The target, a YopX protein domain-containing protein from Flavobacterium hercynium: MKKIYFFLDKLLKRVKIRVVSFFEKRIFALKVILKCNNMSLKLDSVKNGKTPDKEVVWIEVTSNTNLKGYALVDKTFDSEEKVSNEFRHVFFFPDVIVEKGDWVAVTTGVGKNKTSSVGGLKFHWIYWQSDKCVWNDAGGDNAWLIKYTIENKIQVPPVINN

The starting binder, a nanobody (VHH): QVQLVETGGGLVQAGGSLRLSCAASGNISSINDVGWYRQAPGKQRELVAAILRGDRTGYADSVQGRFTISRDNAKNAVYLQMNSLTPEDTAVYFCNAAARVFQIVFGTDAYWGQGTQVTVSS

Predicted starting complex, target first:
Amino acid sequence: MKKIYFFLDKLLKRVKIRVVSFFEKRIFALKVILKCNNMSLKLDSVKNGKTPDKEVVWIEVTSNTNLKGYALVDKTFDSEEKVSNEFRHVFFFPDVIVEKGDWVAVTTGVGKNKTSSVGGLKFHWIYWQSDKCVWNDAGGDNAWLIKYTIENKIQVPPVINN
Amino acid sequence: QVQLVETGGGLVQAGGSLRLSCAASGNISSINDVGWYRQAPGKQRELVAAILRGDRTGYADSVQGRFTISRDNAKNAVYLQMNSLTPEDTAVYFCNAAARVFQIVFGTDAYWGQGTQVTVSS
């Protein structure tokens, strides 16, 4: 009787170790899947150029969302090559509903926003309406796609010169 | 550094079918997306089908339901199955390949094949 229980207890510990390792692998795989699905927009690339109409930021839509609530920012560095608390340029996206698999093209220059299909691929053409380049620093740039919420607003009166 | 060769073109009667092949060779590890274009005499080259990373596909309205694009990664080949052909499908068909979707769509910085003629007789 005691020898049988000792053998069974040792076997159950070995089985328990294998089961724990199996669940740990499944939990890790689920964590990876959930991490991959928490993003709605993916910065793909930036095509820079000499003029605003030649600069384009390409974004892949990875899950259904509204572009409203996102901004595209040029994150600058200070003179010591540290990340600054300033954004040099900020573009707030318009109210546009986009679907998984769509593409968003943000052109720096002037144009009319539109949605079109090319070869069955859906494109949202969006214009920053700037007369100056954004992605043209000699040392390069950092493009950030940020998501924001507005907590509250107040009106600021104009300066009155009497 | 990347070579694309189209095959499978030819003469076919209206209502018939053809299967085009785009075979890739060379430094193909960076290629993710493939498009099929066609150019009819006197017309601009148009994108008719695309297959992207993850095998997501798109089709021009003029070919939707008649053409099917597919990929065989083991053979480094992309296929265009063309069914219910009409004389309006007569064109030189080109494949292009690139790492980015915008390169396929605009044809800039993409690799191109030399094309294969498809002729559909009435």

The site lay on the target's strands, around W58, W103, V118, L121, F123 and W125, with polar residues nearby and a loop carrying G119 and G120. The nanobody's CDR3 supplied hydrophobic side chains and a salt bridge, while its CDR2 and framework residue L47 met the glycine loop. Residues are numbered sequentially along each chain, not by an antibody scheme. All structures and binding effects described here were computed, not measured.

## Design 1: R100N and F102W

Together, the CDR3 substitutions R100N and F102W were predicted to be deleterious relative to the starting nanobody. R100 had formed a salt bridge with target D44, whereas the shorter, uncharged asparagine only grazed D44 and S45. W102 kept phenylalanine's contact with target W58 and added K47. The lost charge pair was a plausible cause, though the pairing left that open.

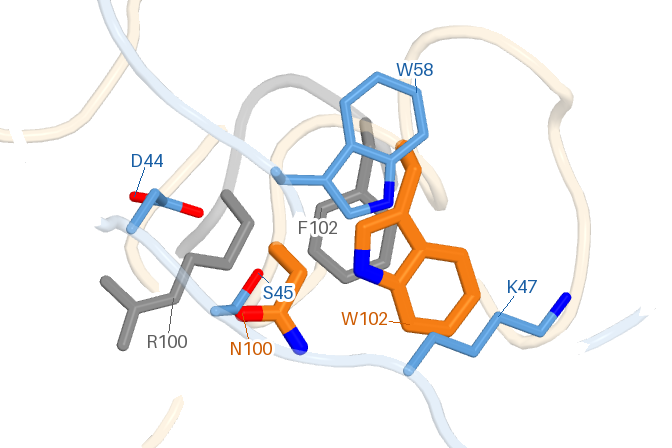
R100N and F102W near target D44, S45, K47 and W58, with old side chains gray, new ones orange and target residues blue, as in all close-ups. The close-ups each come from a single predicted structure, whose polar contacts are dashed; the description keeps to bonds found in a majority of the models.

## Design 2: R56Y

In CDR2, R56Y was predicted to be strongly deleterious. Arginine had rested against target G101, and the tyrosine variant had no reliable binding pose. A rigid, uncharged ring may suit this spot less than a flexible, positive side chain, but that modest contact did not explain so large an effect.

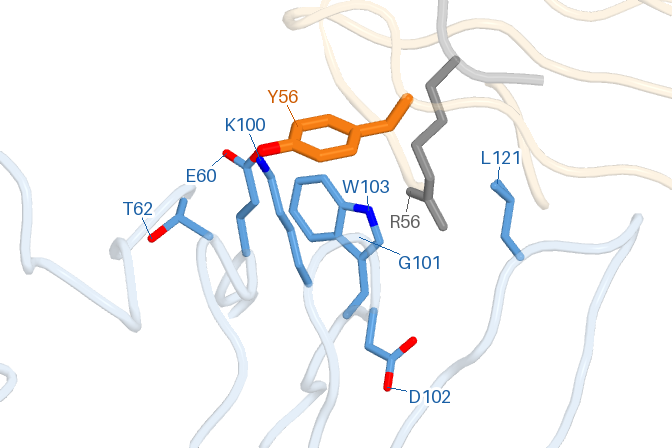
R56Y with target E60, G101, W103 and L121.

## Design 3: F102V

F102V was predicted to be deleterious. The phenylalanine had packed against target W58, and with valine the complex could not be modelled with confidence. Valine is also hydrophobic, but probably lacked the reach and flat face needed to cover a tryptophan.

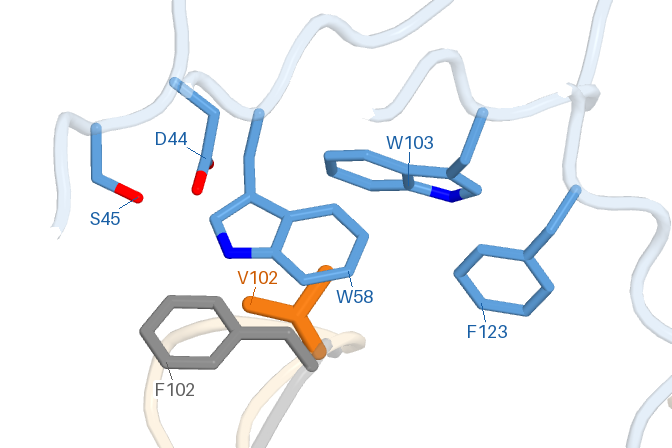
F102V with target D44, S45, W58, W103 and F123.

## Design 4: F106L

The prediction for F106L, further along CDR3, was also deleterious. F106 had touched both W58 and W125 on the target, while leucine retained only W58. Bridging the tryptophans seemed to require a broader side chain.

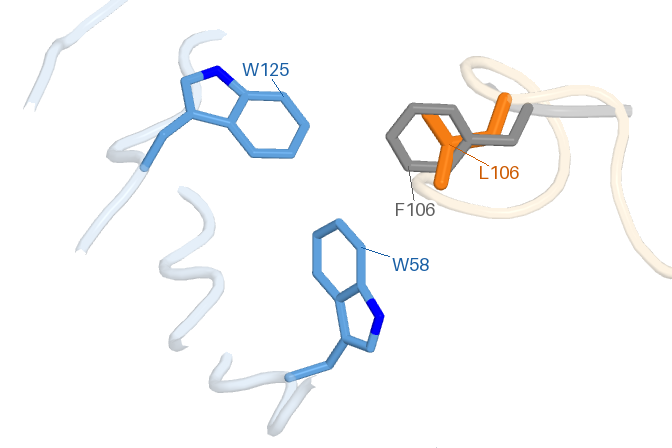
F106L with target W58 and W125.

## Design 5: V101E

Introducing V101E was predicted to be strongly deleterious. V101 had lain against target W103, and the variant found no dependable pose. Burying a carboxylate among nonpolar groups strips away its water without offering a partner, a likely reason here.

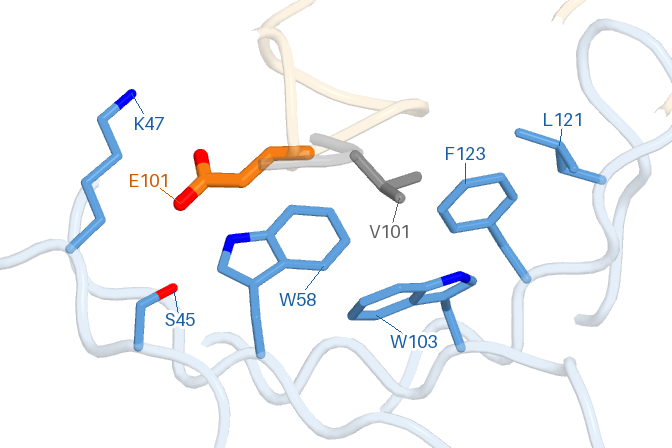
V101E, laid onto the earlier design's pose, with target W58, W103, L121 and F123.

## Design 6: R100K and F106S

Combining R100K with F106S was predicted to be strongly deleterious. No trustworthy pose remained to replace one in which R100 paired with target D44 and F106 covered W58 and W125. Lysine preserves charge but not arginine's hydrogen-bonding geometry, and serine removes the ring entirely, so either could have contributed.

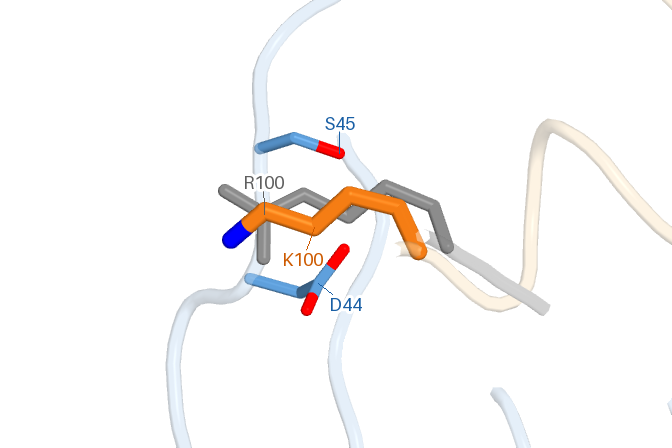
R100K with target D44 and S45.

## Design 7: T108E

T108E, in CDR3, was predicted to be beneficial. Threonine had made no lasting contact with the target, but the longer, negative glutamate formed a salt bridge with target K47. It apparently added an attraction at a position with little to lose. This design became the running best.

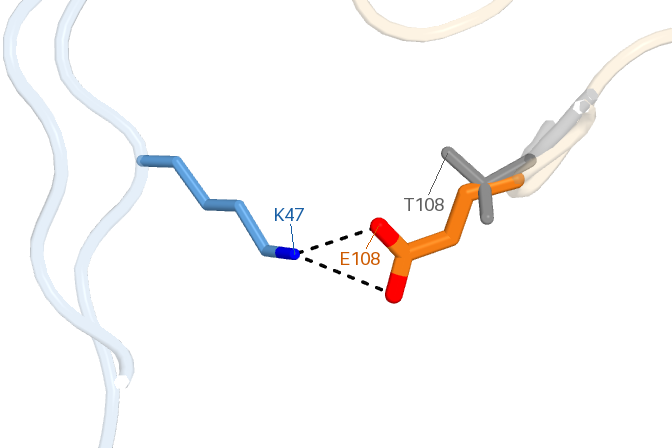
T108E with target K47.

## Design 8: F102W

Added alone to the running best, F102W was predicted to be neutral. Tryptophan preserved the packing on target W58, extended it to K47 and hydrogen-bonded to S45, yet these additions brought no clear gain, and it was not kept. Its tolerance here pointed to R100N as the liability in design 1, although that design lacked E108.

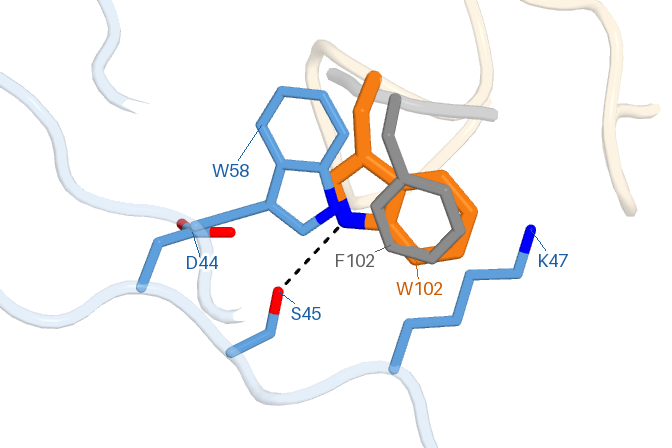
F102W with target D44, S45, K47 and W58.

## Design 9: F106L

Repeated with E108 present, F106L was predicted to be strongly deleterious. Leucine lost target W125 and scarcely reached W58. Elsewhere, binder L47 lost its packing on target G119, and binder Y59 its backbone hydrogen bond to G120. The ring at 106 may therefore have helped seat the whole nanobody.

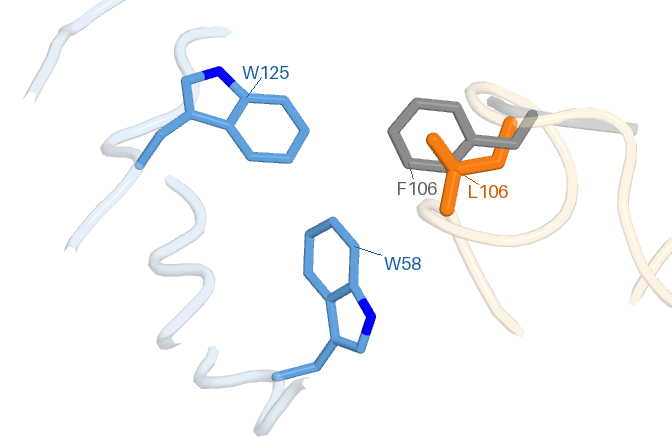
F106L with target W58 and W125.

## Design 10: V101I

Though conservative, V101I was predicted to be deleterious. In the running best, valine contacted target W103 and F123, and isoleucine traded F123 for L121. Binder F102 gained contact with target K47, but binder R56 lost a salt bridge to target E60. Extra bulk on a stiff, beta-branched side chain may have nudged the interface out of position.

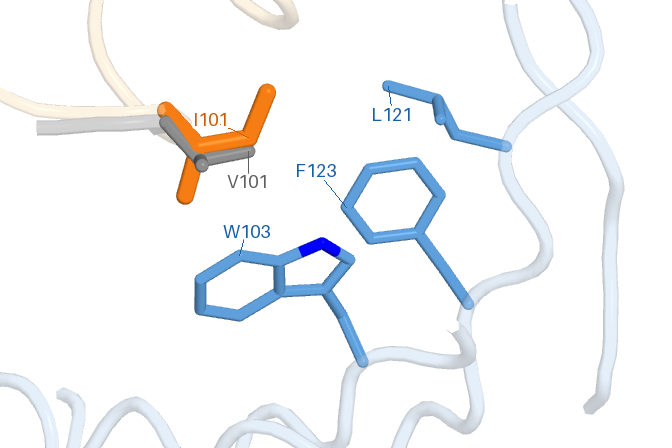
V101I with target W103, L121 and F123.

## Design 11: G58S

The CDR2 substitution G58S was predicted to be beneficial. The binder's glycine had only brushed target G119, G120 and L121. Serine hydrogen-bonded to the backbone of G119 and packed against G120 and L121. Glycine-rich loops leave their backbone accessible, which probably suited a small hydroxyl-bearing partner. The running best now carried G58S and T108E.

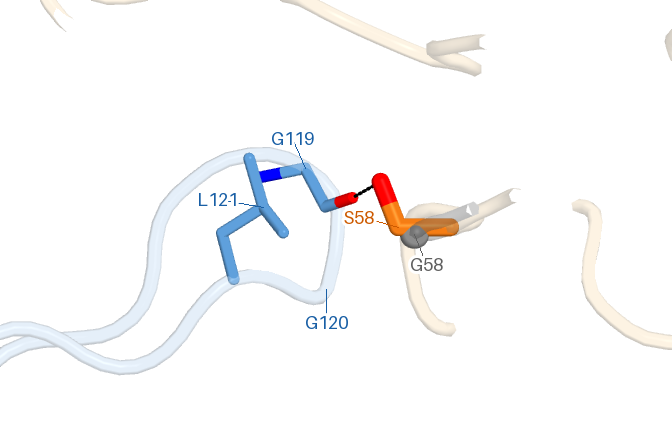
G58S with target G119, G120 and L121.

## Design 12: F102L and F106K

F102L with F106K was predicted to be strongly deleterious. F102 had packed on target W58, and F106 on W58, F123 and W125. Without them, no convincing pose emerged. The pair removed both rings and brought a charge to a nonpolar surface, and their separate effects could not be resolved.

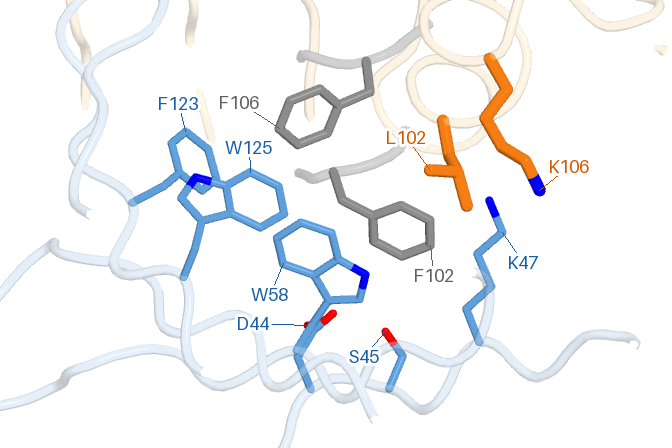
F102L and F106K, laid onto the earlier design's pose, with target K47, W58, F123 and W125.

## Design 13: V101M and F102W

Made together, V101M and F102W were predicted to be beneficial. Where valine had packed only on target W103, methionine also reached W58, L121 and F123. W102 again kept target W58 while adding K47 and a hydrogen bond to S45.

Unbranched and flexible, methionine could plausibly follow a surface that isoleucine fitted poorly. The earlier neutral result for F102W hinted at a role for M101, but V101M was never tried alone, so the gain belonged to the pair. Both joined the running best.

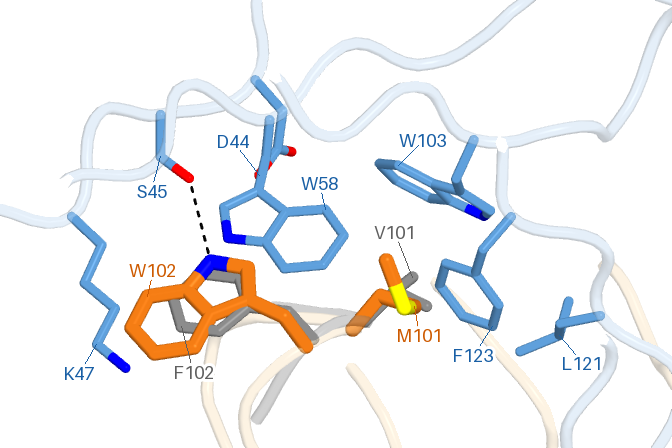
V101M and F102W with target S45, K47, W58, W103, L121 and F123.

## Design 14: W102K

W102K was predicted to be strongly deleterious. Lysine kept the hydrogen bond to target S45 and contact with W58, and even formed a salt bridge with D44. However, it lost target K47, while binder R100 no longer packed on S45, nor M101 on W58. The new charge pair apparently could not replace a ring that supported its neighbours.

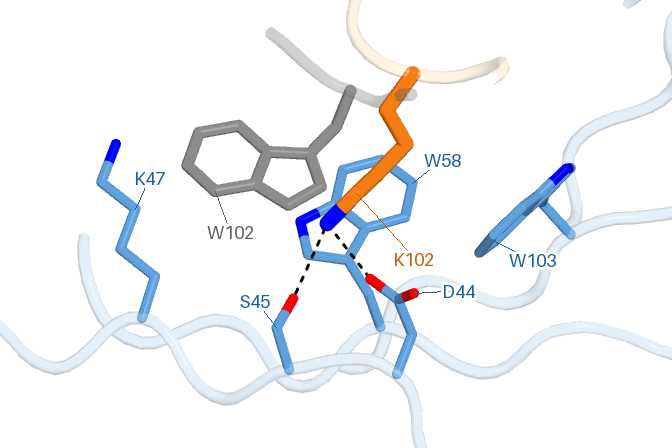
W102K with target D44, S45, K47, W58 and W103.

## Design 15: F106W

For F106W, the predicted effect was neutral. Tryptophan met the same target residues as phenylalanine, W58, F123 and W125, suggesting that the larger ring fitted but found nothing more to engage. The running best kept F106.

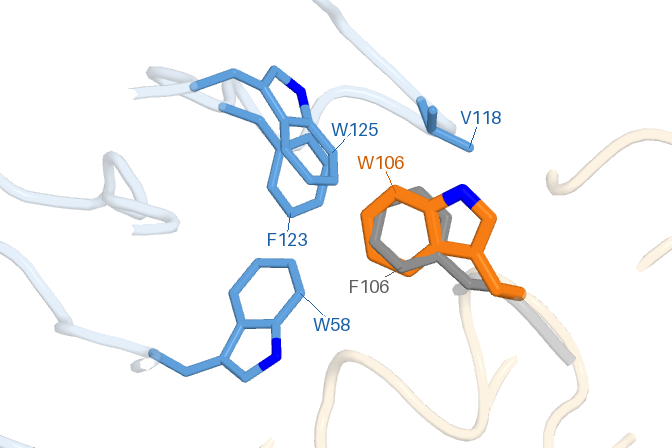
F106W with target W58, V118, F123 and W125.

## The final design

Design 13 was the best overall, combining G58S, V101M, F102W and T108E. It was predicted to bind far better than the starting nanobody, with a confidently modelled interface.

Its sequence: QVQLVETGGGLVQAGGSLRLSCAASGNISSINDVGWYRQAPGKQRELVAAILRGDRTSYADSVQGRFTISRDNAKNAVYLQMNSLTPEDTAVYFCNAAARMWQIVFGEDAYWGQGTQVTVSS

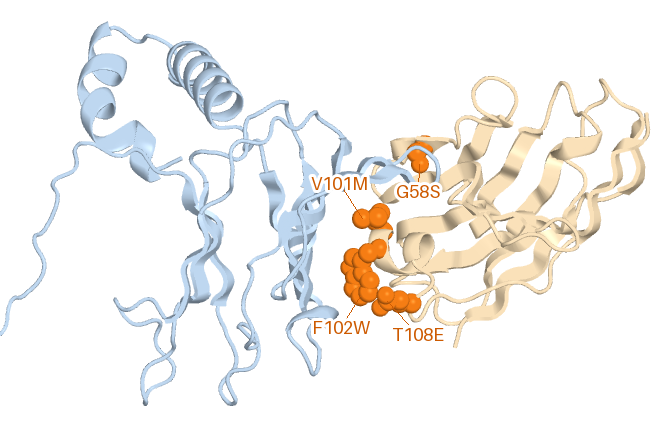
The final complex, with the target pale blue, the binder pale orange and side chains that differ from the start as orange spheres.

## What the target wants from a binder

The predictions favored broad nonpolar coverage of target W58, W103, L121, F123 and W125. Binder positions 102 and 106 did best with aromatic rings, either phenylalanine or tryptophan. Position 101 did best with flexible methionine, alongside W102, and binder V105 added packing on target V118 and F123.

Around this core, the models favored matched polar partners: binder R100 for target D44, E108 for target K47, and R56 against target G101. At the target's G119 and G120 loop, they favored a small hydrogen-bonding serine at binder position 58, beside the backbone pairing of Y59 and the packing of L47. Binder R53 remained close to the like-charged target K42, a possible repulsion that went untested.

The predictions argued against smaller aliphatic side chains at 102 or 106, isoleucine at 101, tyrosine at 56 and, less certainly, replacing R100. They also disfavored charges in the hydrophobic core, even one that gained a salt bridge.